# Nanobody substitutions against an HTH iclR-type domain-containing protein

Target, an HTH iclR-type domain-containing protein from Alphaproteobacteria: MRDILRSVLLSTARSGRTLTYAELAKQLALQPPHTIHRAGLLLEDLMRDQEAKAEPQLASFVVSRARAGLPTPGFFMLMRELGLYDGPDMGTEARELVEDERARCAQWI

Starting nanobody, numbered sequentially rather than by an antibody scheme: EVQLVESGGGVVQPGGSLRLSCAASGFTFEAYDTYWYRQAAGIERELIASILFDGSIWYADSVKGRFTISRDNSENTMYLQMNSLRAEDTGLYYCVKDPYYDDFFRPAQEVWGQGTLVTVSS

Structure prediction before any mutation:
């Protein structure tokens, strides 16, 4: 499952697009119930793996439907836990973090 | 407060039909994955149908072709049309709301209705 998740997000990053968490769950072909939560657990696992390998965060391409192109607060909480960010989960600083991380991914892939 | 209220259960002969309704308050069906579960006596509950936030529909093999899930977003109501009913369809039917829509750090509990009883008997 981690390889499939990584492949989906690499494809998303190369296209210059984003996915919602629900769209990600669907592309992973997760079967009901709780597909969004299970997609989130897989994203959390990937984020920790990428931090351990000093890779940029592909999870920055997955966004909340309700947050105008930003990931969920949970993304920012984990980024802070991992030592990769020390700011808020919305506003200009949060947008800059996400845009910078997407740019790092684009250079890295 | 999030609430789900099922209705439409009853007693029906084999081969008959019933339509279950689930009225929601405190949230909109359009924003969440929602489910129908059933539970027969002495058996674990079974997920039988779901309609996802994007309108995608899934059915368990045990009901596929006989049951139809739908929703009316303007009435904030979800439905389960049950056709060709069999004795094994007897049970308590629950409408369930998935707690997640966009936050993977906040595990939450499903919200369940009280259930509506369906009895299929001669």
């Amino acid at each position: 499952m981690r390889d499939i998740l990584r492949s989906v997000l690499l494809s998303t990053a190369r296209s210059g697009r984003t996915l919602t968490y629900a769209e990600l769950a669907k592309q992973l072909a997760l079967q009901p119930p709780h597909t969004i939560h299970r997609a989130g657990l897989l994203l959390e696992d990937l984020m920790r793996d990428q931090e351990a390998k000093a890779e940029p965060q592909l999870a920055s391409f997955v966004v909340s439907r309700a947050r105008a192109g930003l990931p969920t607060p949970g993304f920012f909480m984990l980024m802070r836990e991992l030592g990769l960010y020390d700011g808020p989960d919305m506003g200009t600083e949060a947008r800059e973090l996400v845009e910078d991380e997407r740019a790092r991914c684009a250079q890295w892939i | 407060e999030v609430q789900l209220v099922e209705s439409g259960g009853g007693v029906v002969q084999p081969g008959g039909s019933l339509r279950l309704s689930c009225a929601a308050s405190g949230f909109t069906f359009e924003a969440y994955d929602t489910y129908w579960y059933r539970q027969a006596a002495g058996i674990e509950r079974e997920l039988i149908a779901s309609i996802l936030f994007d309108g995608s529909i899934w059915y368990a093999d045990s009901v596929k072709g006989r049951f139809t899930i739908s929703r009316d977003n303007s009435e904030n109501t979800m439905y389960l049309q049950m056709n060709s009913l069999r004795a094994e369809d007897t049970g308590l039917y629950y409408c369930v709301k998935d707690p997640y829509y966009d936050d993977f750090f906040r595990p939450a509990q499903e919200v369940w209705g009280q259930g509506t009883l369906v009895t299929v008997s001669s």

All structures and outcomes were computed predictions, with nothing measured in the lab.

## CDR1 and CDR2 at the target's Gln31–His34 loop

The substitution p.Tyr35Val in CDR1 was expected to reduce affinity relative to the starting design, which was kept. The tyrosine had rested against target Pro33 and hydrogen-bonded to the backbone of target His34. Valine has neither that reach nor a hydroxyl, a plausible cause, although the mutant could not be placed reliably on the target.

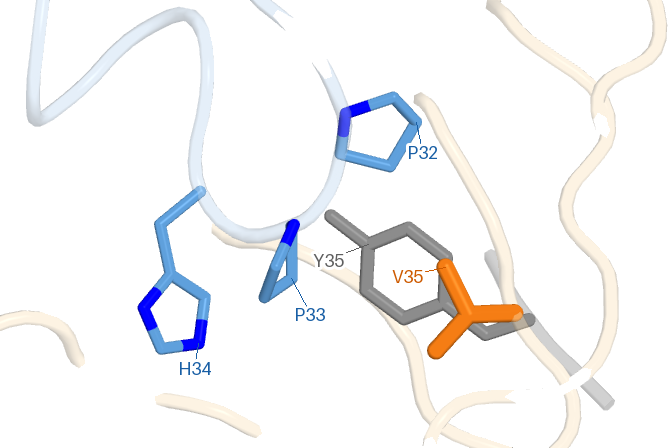
Close-up of p.Tyr35Val, with the old side chain in gray, the new one in orange, and target Pro32, Pro33 and His34 in blue. Each close-up shows one of several predicted models, with close polar atoms joined by dashes; a bond that most other predictions lack is treated as absent in the text.

In CDR2, p.Trp58Tyr was expected to enhance affinity, and this mutant became the running best. Tryptophan had hydrogen-bonded to target Gln31 and lain against Pro32, whereas tyrosine packed against both. The smaller ring may have fitted this loop better, even though binder Leu47 lost contact with target Pro32 and binder Asp98 lost its bond to the target His34 backbone.

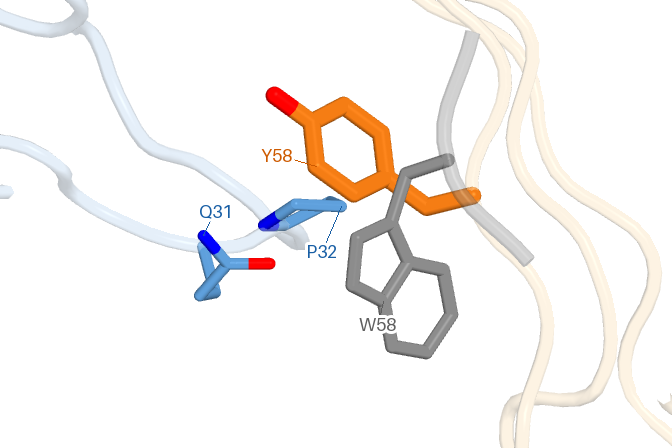
The p.Trp58Tyr substitution beside target Gln31 and Pro32.

## CDR3 along the target's helices and adjoining loops

Reduced affinity was predicted for p.Asp103Ser, so it was not kept. The aspartate had only grazed target Ile36 and Thr72, and the serine mutant had no dependable modelled position. Such faint contacts did not explain the loss.

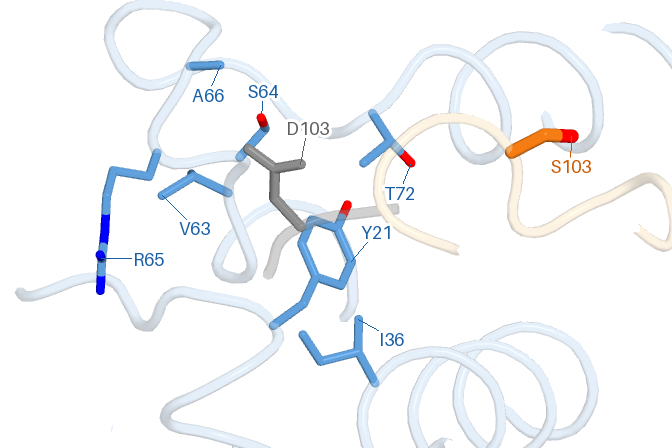
The p.Asp103Ser mutant laid onto the earlier design's pose, near target Tyr21, Ile36, Ser64, Arg65 and Thr72.

Together, p.Tyr100Asn and p.Asp102Glu were expected to enhance affinity, and both were carried forward. Binder Asn100 still met target Ile36 but gave up the tyrosine's packing and hydrogen bond with His37. At binder position 102, aspartate had formed a salt bridge with target Arg65. Glutamate, one methylene longer, instead lay against target Tyr21, Ile36, Ser64 and Thr72 and hydrogen-bonded to Ser64.

Elsewhere, binder Leu47 regained target Pro32, binder Asp98 bonded to both the backbone and side chain of target His34, and binder Phe105 left target Glu44. This mutant alone could not show how much each substitution contributed.

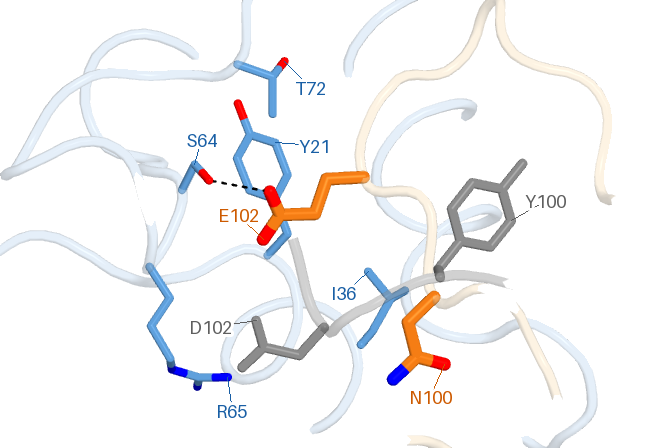
The p.Tyr100Asn and p.Asp102Glu substitutions, with the old binder laid onto the new pose, near target Tyr21, Ile36, Ser64, Arg65 and Thr72.

Adding p.Pro99Asp was expected to enhance affinity greatly, making this mutant the running best. Neither residue made a steady contact with the target, but binder Tyr101 and Ala108 both gained packing against target His37. Because proline restricts the backbone, replacing it may have let CDR3 settle around that histidine, though the aspartate itself could also have shaped the loop.

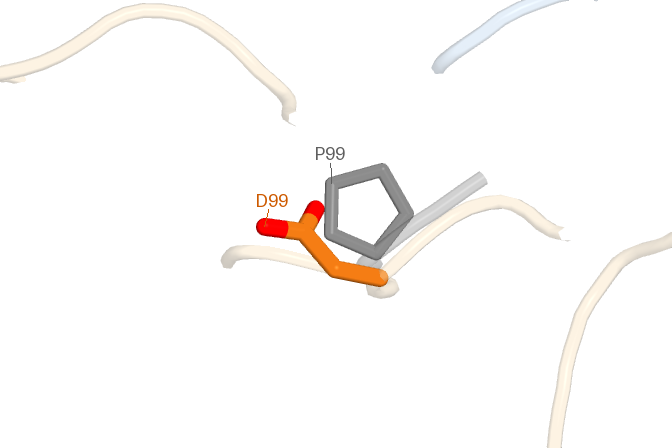
Close-up of p.Pro99Asp, with no target residue near enough to be drawn.

The p.Phe104Leu mutant was expected to have reduced affinity and was dropped. Phenylalanine had spanned target Leu41, Glu44, Gly74, Met77 and Leu78, while leucine no longer reached Met77 or Leu78. New contacts from binder Tyr101 to target His37 and from binder Phe105 to target Pro73 apparently did not make up for poorer coverage of this largely hydrophobic patch.

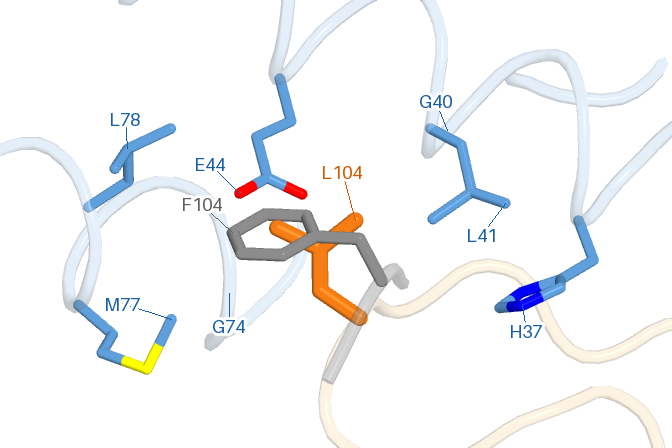
The p.Phe104Leu substitution among target residues including Leu41, Glu44, Gly74, Met77 and Leu78.

## CDR residues around the target's Thr35–His37 stretch

With p.Phe53Ser in CDR2, predicted affinity was about unchanged, and the running best kept phenylalanine. The ring had touched target Ala22 and Ile36, whereas serine made no lasting contact. Binder Phe104 meanwhile picked up target Gly40. Either the lost packing mattered little or this adjustment offset it.

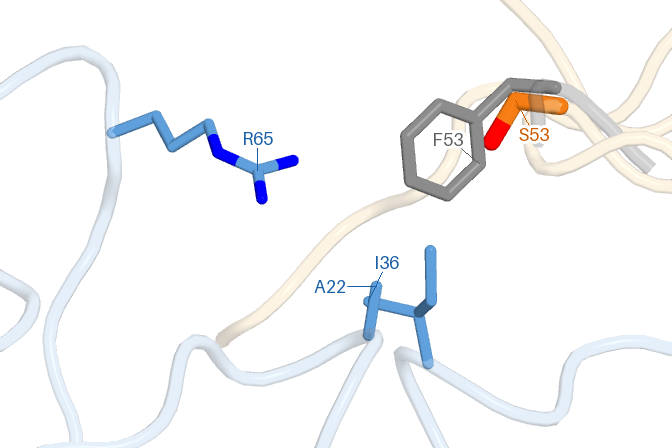
The p.Phe53Ser substitution near target Ala22, Ile36 and Arg65.

In CDR3, p.Tyr101Ser was expected to reduce affinity and was not retained. The backbone-to-backbone hydrogen bond with target His37 survived, but the packing against that residue disappeared. Binder Glu102 and Asp103 also stopped packing against target Thr72, and Asp103 lost its bond to the target Gly74 backbone. The ring therefore seemed to brace its neighbours as well as cover the histidine.

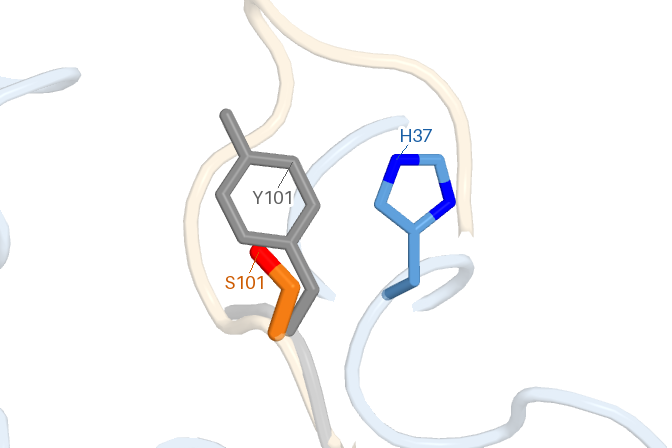
Close-up of p.Tyr101Ser with target His37.

A reduction in affinity was expected from p.Asp33Ser in CDR1, so aspartate stayed. It had only brushed target Thr35 and Ile36, and serine held no steady contact. Binder Leu52 gained packing with target Pro32, while binder Ser56 lost its hydrogen bond to target Lys26, suggesting an indirect effect on how CDR2 sat.

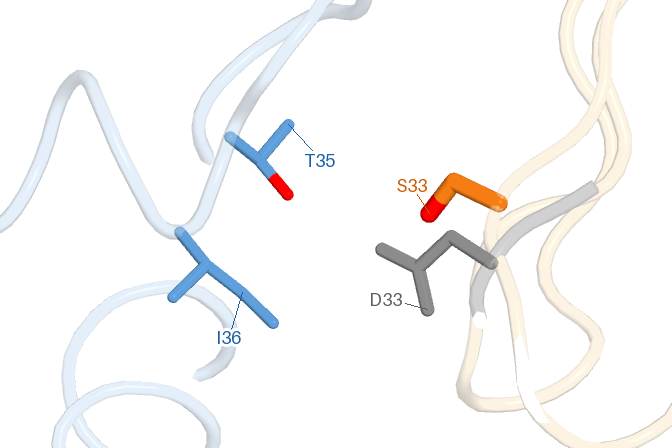
The p.Asp33Ser substitution beside target Thr35 and Ile36.

The CDR3 substitution p.Arg106Ala was expected to reduce affinity and was set aside. Arginine had hydrogen-bonded to target His37 through its backbone, whereas alanine scarcely reached that residue. Since alanine has the same backbone groups, the arginine side chain may have helped hold the loop in position.

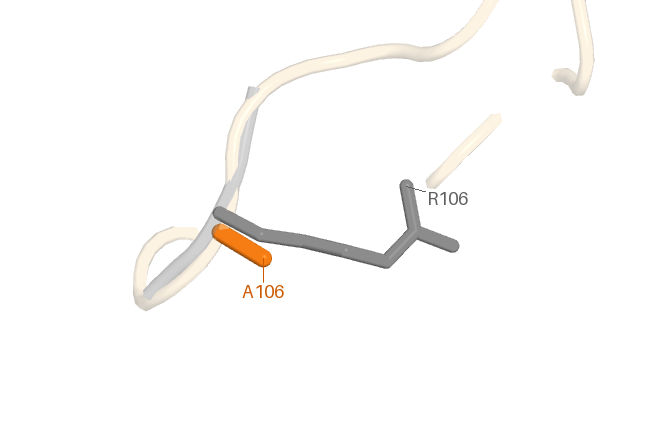
Close-up of p.Arg106Ala, with no target residue close enough to be shown.

For the adjacent p.Pro107Phe, the prediction was reduced affinity, and the running best stood. Both residues made only glancing contact with target His37, but the mutant lost the backbone bond from binder Arg106 to that histidine. Losing proline's rigidity or adding a bulky ring could have displaced this stretch.

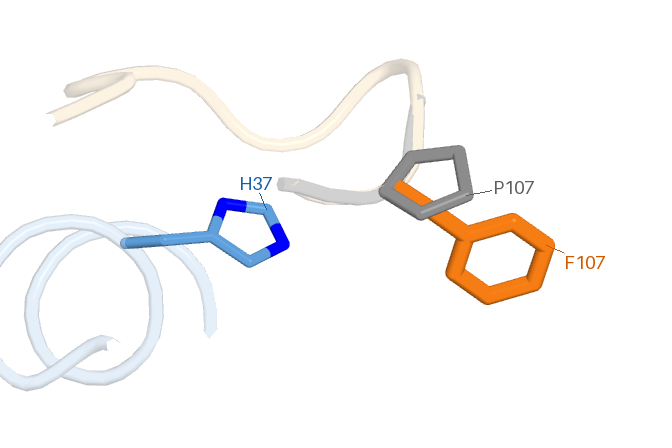
The p.Pro107Phe substitution near target His37.

## Contacts near the target's Lys26, Pro32 and Thr35

In CDR2, p.Ser50Gln was expected to reduce affinity sharply and was discarded. Glutamine lay against target Pro32 as serine had, but binder Tyr58 lost its packing with target Gln31. The longer side chain probably crowded the place where the target loop rested.

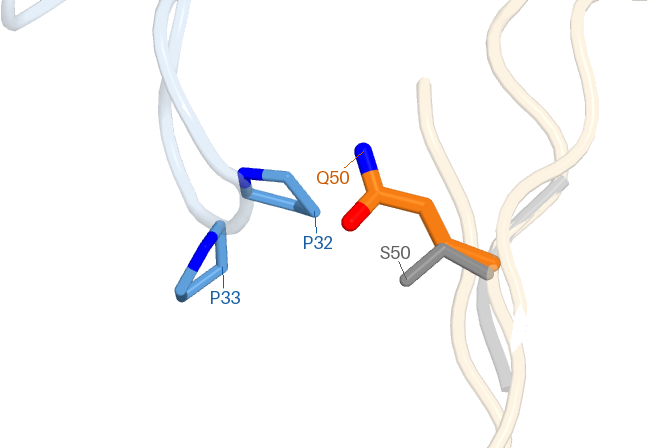
Close-up of p.Ser50Gln with target Pro32 and Pro33.

Combining p.Asp33Asn in CDR1 with p.Ser56Asp in CDR2 was expected to leave affinity much the same, and neither was adopted. Asparagine preserved the light contact with target Thr35 and Ile36. At binder position 56, a salt bridge to target Lys26 replaced serine's hydrogen bond. Taken alone, the pair could have hidden opposing effects.

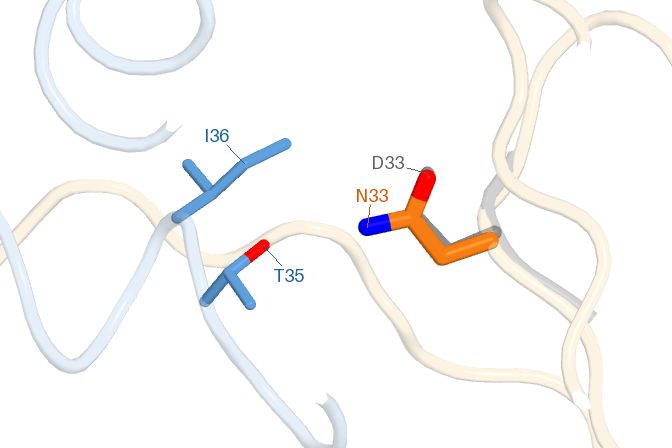
The p.Asp33Asn substitution next to target Thr35 and Ile36.

## Acidic side chains of CDR2 and CDR3, and the hydrophobic patch

The CDR3 pair p.Asp98Asn and p.Phe104Met was expected to reduce affinity greatly and was not carried forward. Binder Asp98 had packed against target His34 and bonded to its backbone and side chain, whereas neutral asparagine hardly touched it. Methionine kept target Glu44, Gly74 and Leu78 but lost Leu41 and Met77, while binder Phe105 gained target Pro73. Both a polar anchor and hydrophobic packing were disturbed, so the loss could not be assigned to either substitution.

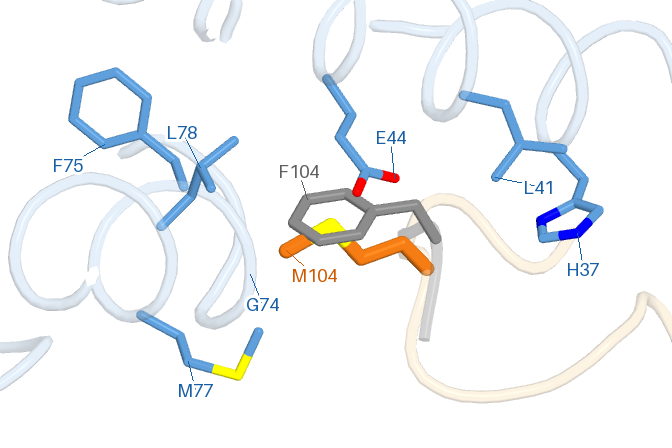
The p.Phe104Met substitution among target residues including Leu41, Glu44, Gly74, Met77 and Leu78.

On its own, p.Ser56Asp left expected affinity essentially unchanged, and serine remained. The hydrogen bond to target Lys26 again became a salt bridge, perhaps with the cost of taking water from the charges cancelling their attraction. This suggested that p.Asp33Asn had also been roughly neutral in the earlier pair.

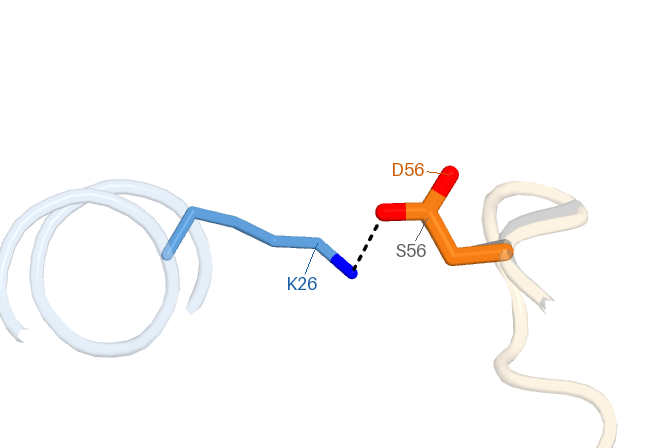
Close-up of p.Ser56Asp with target Lys26.

The CDR3 reversion p.Glu102Asp was expected to reduce affinity, so glutamate was retained. Aspartate still touched target Tyr21 and hydrogen-bonded to Ser64, but no longer packed against Ile36, Ser64 or Thr72. Glutamate's extra reach therefore appeared useful in this background, while the separate effect of p.Tyr100Asn remained unknown.

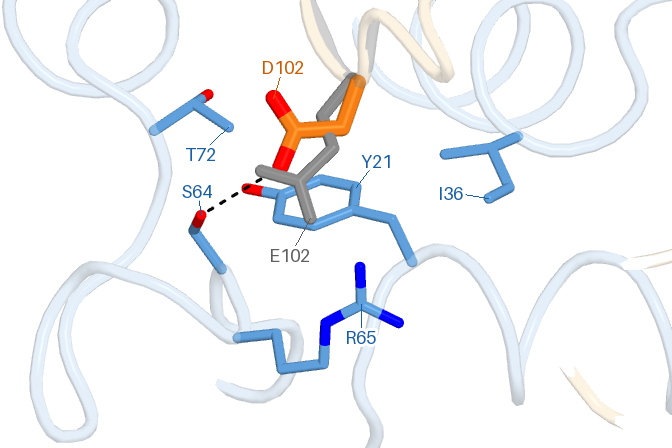
The p.Glu102Asp substitution near target Tyr21, Ile36, Ser64, Arg65 and Thr72.

## The whole interface

The best design overall carried p.Trp58Tyr, p.Pro99Asp, p.Tyr100Asn and p.Asp102Glu, which together were expected to enhance affinity greatly over the start.

Its sequence was: EVQLVESGGGVVQPGGSLRLSCAASGFTFEAYDTYWYRQAAGIERELIASILFDGSIYYADSVKGRFTISRDNSENTMYLQMNSLRAEDTGLYYCVKDDNYEDFFRPAQEVWGQGTLVTVSS

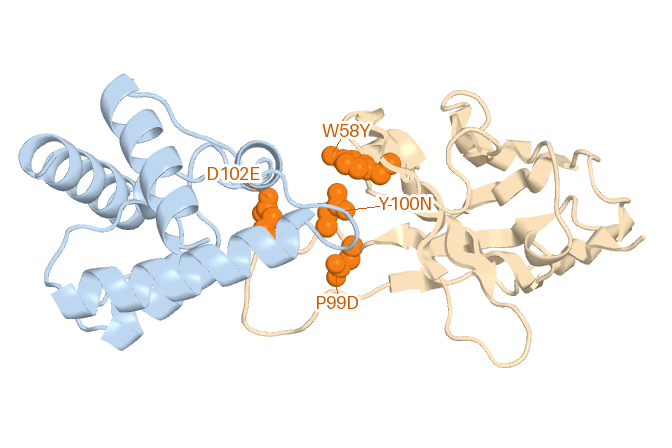
The whole final complex, with the target in pale blue, the binder in pale orange and the side chains that differ from the start as orange spheres.

At the target's Gln31–His34 loop, the predictions favored binder tyrosines at 35 and 58 and a small serine at 50, alongside framework Leu47. Binder Asp98 and Glu110 held target His34 by hydrogen bonds, though neither was changed alone.

In CDR3, they favored a glutamate at 102 long enough to lie between target Tyr21, Ile36, Ser64 and Thr72, and phenylalanine at 104 to cover the hydrophobic patch beside binder Phe105. The loop's shape around target His37 also seemed important, with binder Asp99, Tyr101, Arg106 and Pro107 each preferred to the alternative tried. Binder Asp103, preferred to serine, ultimately bonded to target His37, Thr72 and Gly74.

Binder position 53 tolerated serine and position 56 aspartate, while position 33 appeared to accept asparagine but not serine. The predictions argued against a long side chain at 50, against giving up the aromatic rings at 35, 101 or 104, and against treating a CDR3 side chain as dispensable merely because it made little contact with the target.